# Editing a nanobody against a bacterial mannose-6-phosphate isomerase type II C-terminal domain-containing protein

Target sequence: MYHFTEERPWGGFENLLEADTHKVKRLVVKPGQRLSYQLHRKRQEHWFIVSGNGIATIDDKEISIQQGDTLDVAIEQKHRIANTGDEDLIFIEVQIGTYFGEDDIERLSDDYQRA

Starting nanobody, numbered sequentially along the chain: QVQLQESGGGLVQAGGSLRLSCAASGSVDSNFRRDWDRQAPGKQRELVATIGALGVTDYADSVKGRFTISRDNAKNTVYLQMNSLKPEDTAVYYCNARRITVRNKVDEYWGQGTQVTVSS

Predicted structure:
Amino acid sequence: MYHFTEERPWGGFENLLEADTHKVKRLVVKPGQRLSYQLHRKRQEHWFIVSGNGIATIDDKEISIQQGDTLDVAIEQKHRIANTGDEDLIFIEVQIGTYFGEDDIERLSDDYQRA
Amino acid sequence: QVQLQESGGGLVQAGGSLRLSCAASGSVDSNFRRDWDRQAPGKQRELVATIGALGVTDYADSVKGRFTISRDNAKNTVYLQMNSLKPEDTAVYYCNARRITVRNKVDEYWGQGTQVTVSS
């Protein structure tokens, strides 16, 4: 059971820390679900995979991920994380940039028709 | 060590159809990209079709609209449905499984190949 700041169709996230220069979230992705394929104009992201396994898609390249893995997502870099396992996929996301609003999202494709 | 096993090749008349199968062992899981390549006599091996771990497909121009790649993760098997076959499709067809990890380590396996011969 996870405490979410915001629920999403694929799971949800909790905001753990928010400051002028960085933001930290914990994201939980339910089995078989995935985030939209998206980019951000004003921030970069750094992911640490806490548990579970799946596929990260970075600029159309599929990368297998598992517990303990880290990935970096540059400003304007296309990215998606998908839970291909049978348990929750949990990762910590550190955002660095000038703006961390949830409206800084350009969705390229979305399983939930939010693009 | 054989991790991928092709089947379904054979002799077929032009205009006909074949379905190739590639069964994988447990060391090739659902997070692998699966490809079909082919090699005709005297030619270099070429990528024919690919299906990613998340189901995204791509095809060589020479087979678009005629060939369809699919995967069944419960059976750990990929298929190549080949329709409207032409003599130039004659080749040994190889399946491939490939996974890239976070540190750019590539796990890759090839099957032994299966012959497809398309007669006029």

All structures and binding outcomes here were computed, and none was tested by experiment.

## Trial 1: N31I + L54W + I100E + V102R

The binder with N31I + L54W + I100E + V102R was predicted to bind far less avidly than the starting design. Originally, CDR1 Asn31 and CDR2 Leu54 both packed on target Ile55. In CDR3, Ile100 lay against target Lys61, and Val102 against target Asp69 and Leu71. The variant could not be placed reliably, and no single edit could be blamed.

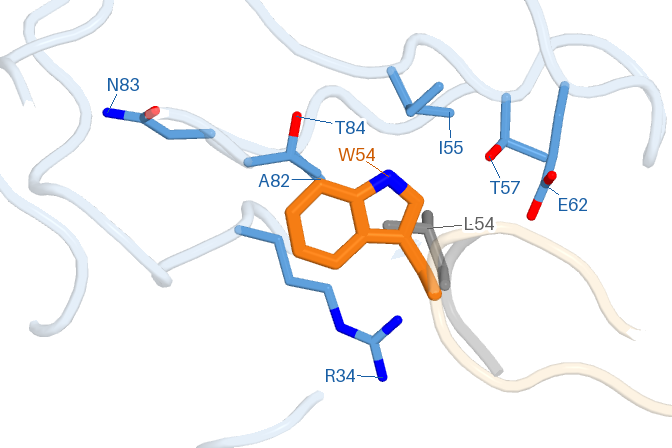
L54W overlaid on the earlier pose near target Ile55, Glu62 and Ala82, with the old side chain gray, the new one orange and target residues blue. The close-ups each come from a single predicted structure, whose polar contacts are dashed; the text counts only contacts that most of the models share.

## Trial 2: N31D + G52H

Following N31D + G52H, predicted binding was reduced. Asn31 had hydrogen-bonded to target Thr84, while CDR2 Gly52 had only grazed target Glu62. Aspartate added a charge beside the greasy target Ile55, and histidine added a rigid ring. Either might have interfered, but the pose was too uncertain to tell.

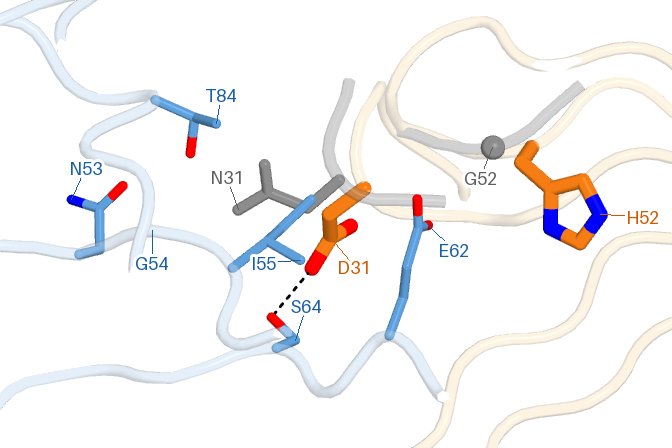
N31D + G52H near target Ile55, Glu62 and Thr84.

## Trial 3: L54D

It seemed from the prediction that L54D was highly unfavorable to binding. Leu54 had covered target Ile55 and Ala82, with its backbone hydrogen-bonded to target Glu62. No dependable pose emerged for the variant. Aspartate probably suited this site poorly, giving up hydrophobic contact and bringing a negative charge near a glutamate.

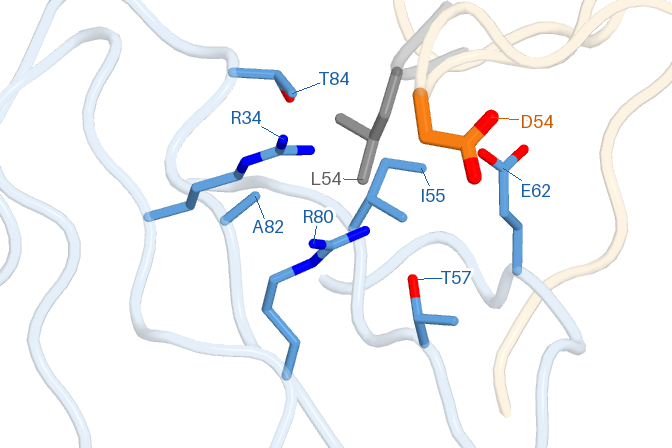
L54D near target Ile55, Glu62 and Ala82.

## Trial 4: G52M + N104Q

Incorporating G52M + N104Q was expected to boost affinity. Met52 packed on target Glu62, which glycine had hardly reached, and binder Leu54 also settled against it. In CDR3, Gln104 gave up asparagine's faint touch on target Lys61, and Ile100 lost its packing there. Methionine's flexible chain plausibly filled a gap, though its effect was not isolated. Both edits were carried forward.

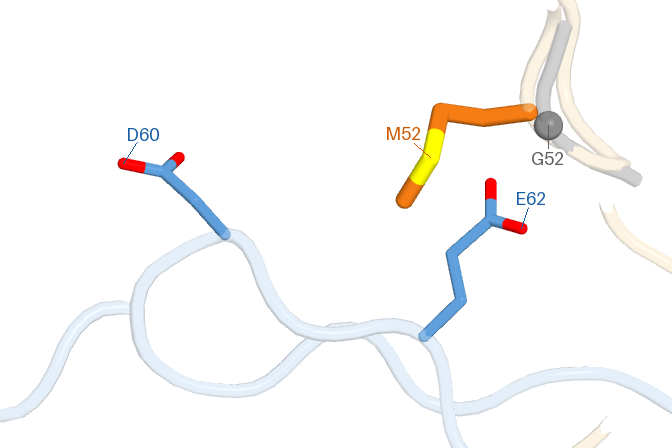
G52M beside target Asp60 and Glu62.

## Trial 5: L54F + R99L

Binding-wise, the L54F + R99L variant was predicted to be impaired relative to the best design so far. Phe54 still covered target Ile55 and Ala82 but no longer packed on Glu62, and binder Ala53 left target Ile55. In CDR3, Leu99 packed on target Ser64, which arginine had merely brushed. A poorer fit of the ring or the loss of a positive charge may have outweighed that gain.

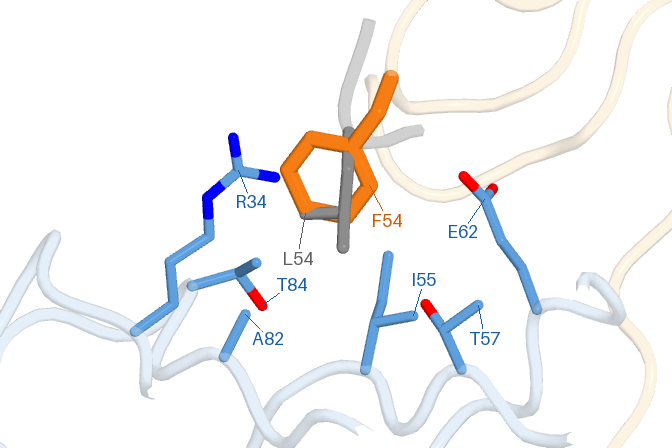
L54F near target Ile55, Glu62 and Ala82.

## Trial 6: T101Y

The binder with T101Y was predicted to bind more avidly than the best design so far. CDR3 Thr101 had skimmed target Ile63 and Ser64, whereas tyrosine packed on Ser64. Binder Arg99 gained a hydrogen bond to that serine, although Ala53 lost its packing on target Ile55. The broad ring probably covered the target strand better and steadied the loop. The edit was kept.

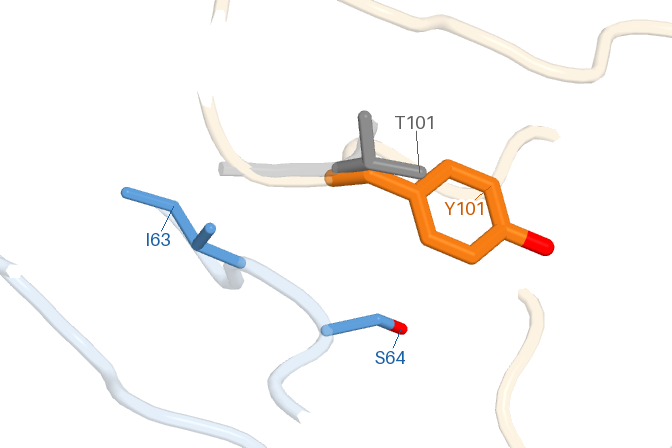
T101Y beside target Ile63 and Ser64.

## Trial 7: R98E + V102A + Q104G + E108N

Following R98E + V102A + Q104G + E108N, modelled binding was enhanced. Of these CDR3 positions, only 102 held a steady target contact before or after. Alanine gave up valine's packing on target Leu71, stayed against Asp69 and formed a backbone-to-backbone hydrogen bond with Ser64.

Binder Arg103 gained a salt bridge to target Asp69, and Ile100 returned to target Lys61. A smaller residue at 102 and a flexible glycine at 104 may have let the loop settle closer, but the contributions could not be separated. All four edits were carried forward.

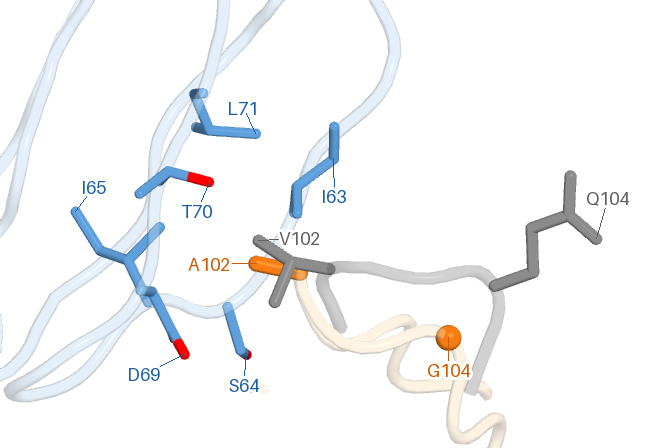
V102A + Q104G, shown with target Ser64, Asp69 and Leu71.

## Trial 8: R99Y + I100Y

R99Y + I100Y, placed in the best design so far, appeared strongly unfavorable to predicted binding. Tyr99 packed on target Ser64 without arginine's hydrogen bond. Tyr100 kept its backbone bond to Ser64 but left target Lys61.

Further along CDR3, Tyr101's packing, Ala102's backbone bond and Arg103's salt bridge all disappeared. New contacts from binder Asn31 to target Ser64 and from Ala53 to target Ile55 did not compensate. The added rings may have displaced the loop.

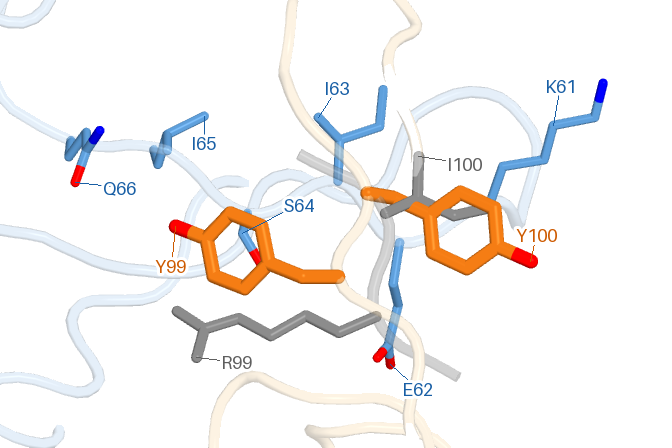
R99Y + I100Y near target Lys61, Ile63 and Ser64.

## Trial 9: V56A

Incorporating V56A was not expected to alter affinity appreciably. Neither valine nor alanine at this CDR2 position held a steady target contact, which probably explained the tolerance. Binder Arg103 picked up a hydrogen bond to the backbone of target Gly68, without evident benefit. Valine stayed.

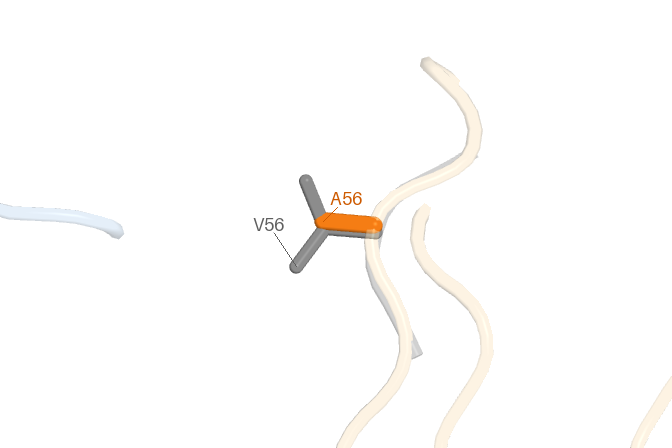
V56A, with no target residue close enough to be drawn.

## Trial 10: I100L

Binding-wise, the I100L variant was predicted to be essentially unchanged. Like isoleucine, leucine packed on target Lys61 and hydrogen-bonded backbone to backbone with Ser64. Either isomer apparently offered enough hydrocarbon to rest against the lysine. Isoleucine was retained.

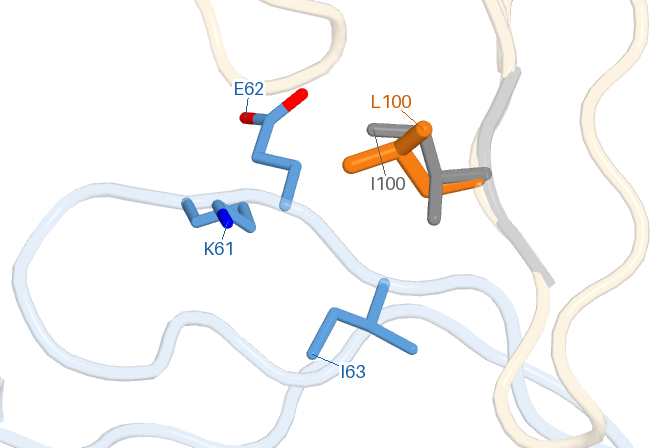
I100L beside target Lys61, Glu62 and Ile63.

## Trial 11: Y101H + A102R

The binder with Y101H + A102R was predicted to bind much less avidly than the best design so far. His101 only grazed the target strand where tyrosine had packed. Arg102 reached target Ile63, Asp69 and Leu71 and hydrogen-bonded to the Thr70 backbone. However, its own backbone bond to target Ser64 was missing, as was binder Arg103's salt bridge. The added contacts seemed a poor trade for those lost.

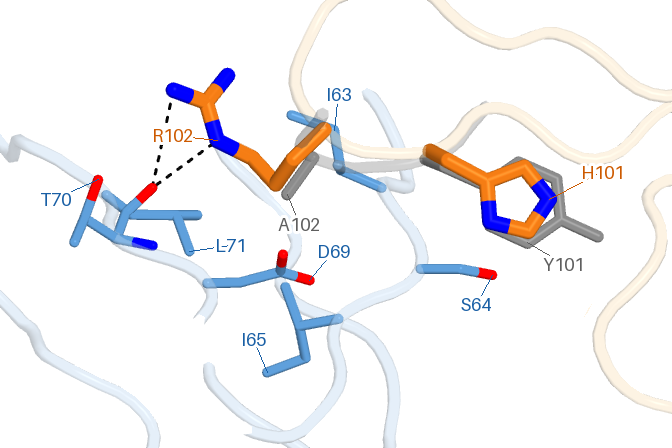
Y101H + A102R near target Ile63, Ser64, Asp69 and Leu71.

## Trial 12: M52G + Y101R + R103G + N108E

Following M52G + Y101R + R103G + N108E, computed binding was sharply reduced. Gly52 and Arg101 made only glancing contacts where methionine and tyrosine had packed. Gly103 lost arginine's salt bridge to target Asp69 and its hydrogen bond to the Gln67 backbone, while position 108 remained out of steady contact.

Binder Leu54 also stopped packing on target Glu62, and Arg99 lost its bond to target Ser64, although Ala53 regained target Ile55. These losses probably acted together.

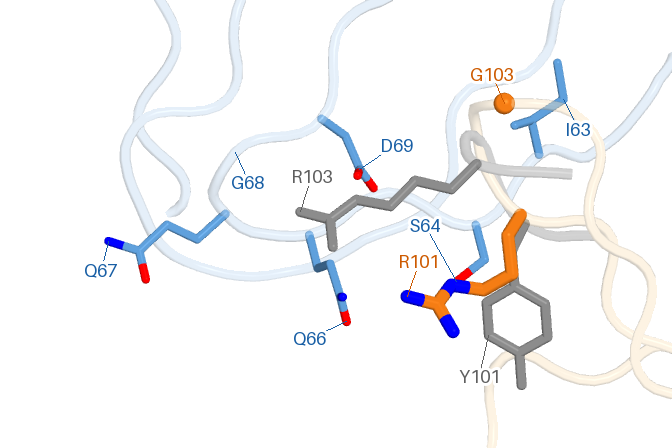
Y101R + R103G near target Ser64, Gln67 and Asp69.

## Trial 13: N31W + L54H

The prediction suggested that N31W + L54H was very unfavorable to binding. Trp31 packed on target Ile55 and Thr84 but lacked asparagine's hydrogen bond. His54 added a hydrogen bond to target Glu62, yet lost leucine's packing on Glu62 and Ala82 and its backbone bond to target Arg34. Binder Ile100 also left target Lys61. The original pair apparently matched this mixed polar and hydrophobic patch better.

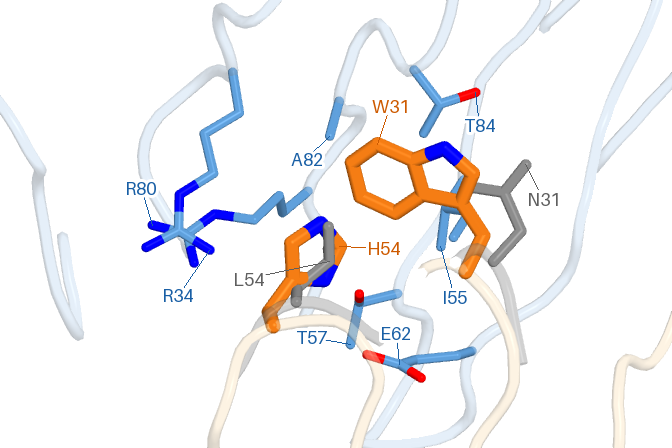
N31W + L54H near target Arg34, Ile55, Glu62, Ala82 and Thr84.

## Trial 14: R99D

Incorporating R99D was expected to reduce affinity greatly. Arg99 had packed on target Ser64 and hydrogen-bonded to it, and with aspartate the binder had no reliable pose. The short side chain may have lacked reach, and its reversed charge may have clashed with a target face carrying Asp60, Glu62 and Asp69.

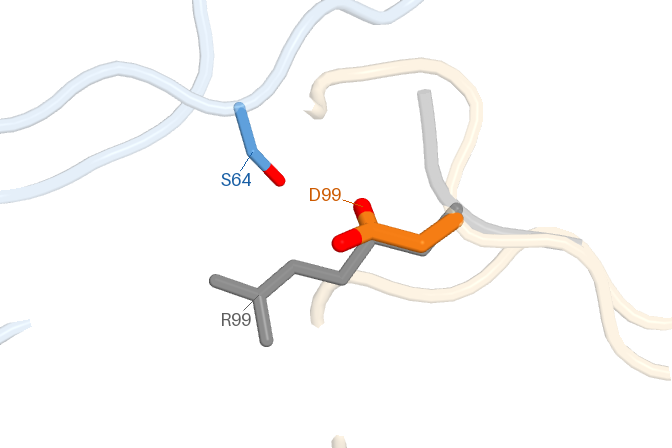
R99D overlaid on the earlier pose beside target Ser64.

## Trial 15: R99K

Binding-wise, the R99K variant was modelled as roughly unchanged. Lysine kept the packing on target Ser64 but not the hydrogen bond. Taken with the aspartate result, this suggested that length and positive charge mattered more than that bond. Arginine stayed.

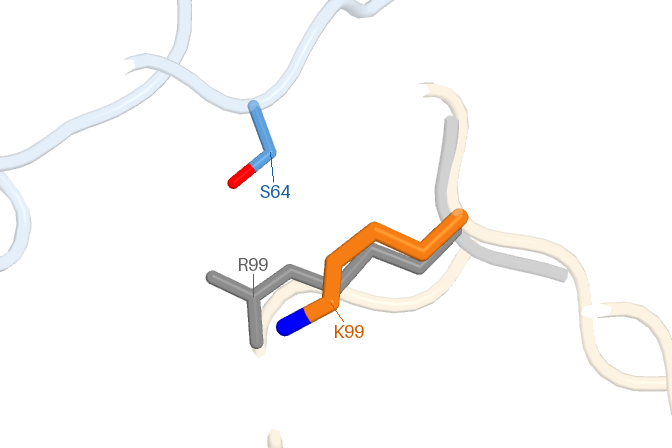
R99K beside target Ser64.

## Trial 16: A102P + R103S

The binder with A102P + R103S was predicted to bind far less avidly than the best design so far. Pro102 packed on target Ile63, Asp69 and Leu71 but, having no backbone NH, lost the hydrogen bond to Ser64. Ser103 made neither of arginine's links to target Gln67 and Asp69. Binder Ala53 returned to target Ile55, yet the extra packing apparently could not replace the polar contacts.

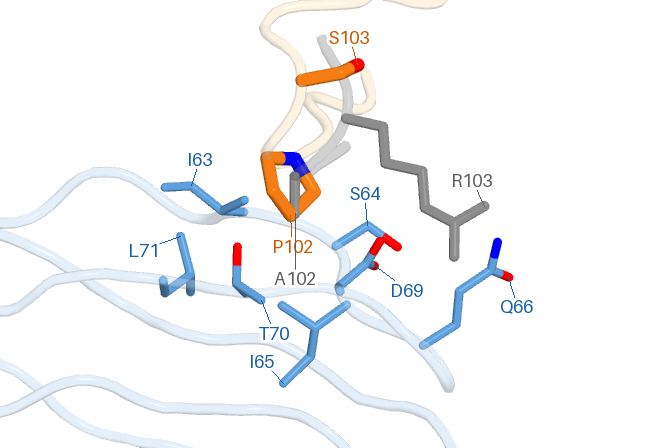
A102P + R103S near target Ile63, Ser64, Asp69 and Leu71.

## The final design and what the target wants

The best design overall came from trial 7 and carried G52M + R98E + T101Y + V102A + N104G + E108N. It was predicted to bind far better than the start, with a confidently modelled interface.

Final sequence: QVQLQESGGGLVQAGGSLRLSCAASGSVDSNFRRDWDRQAPGKQRELVATIMALGVTDYADSVKGRFTISRDNAKNTVYLQMNSLKPEDTAVYYCNAERIYARGKVDNYWGQGTQVTVSS

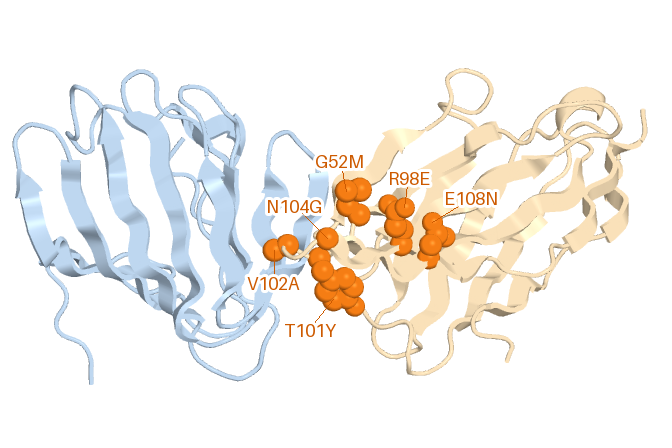
The final complex, with the target pale blue, the binder pale orange and side chains that differ from the start as orange spheres.

The predictions favored a CDR3 lying close along the target strand, with the backbones of binder residues 100 and 102 bonded to target Ser64. They preferred a long, positive arginine or lysine at 99, isoleucine or leucine at 100 against target Lys61, and tyrosine at 101. Small Ala102 and an Arg103 paired with target Asp69 completed the loop, though neither was tested alone.

In CDR1 and CDR2, the favored binder had Asn31 bonded to target Thr84, Met52 against target Glu62, and hydrophobic Leu54 over target Ile55 and Ala82. The backbones of Ala53 and Leu54 also bonded to target Glu62.

The clearest things to avoid were aspartates at binder positions 54 and 99. Combinations that put rings at 54, 99 or 100, placed arginine or proline at 102, or removed Arg103 were also predicted to bind worse. Extra packing did not pay when it came with the loss of the backbone bond to target Ser64 and the salt bridge to Asp69.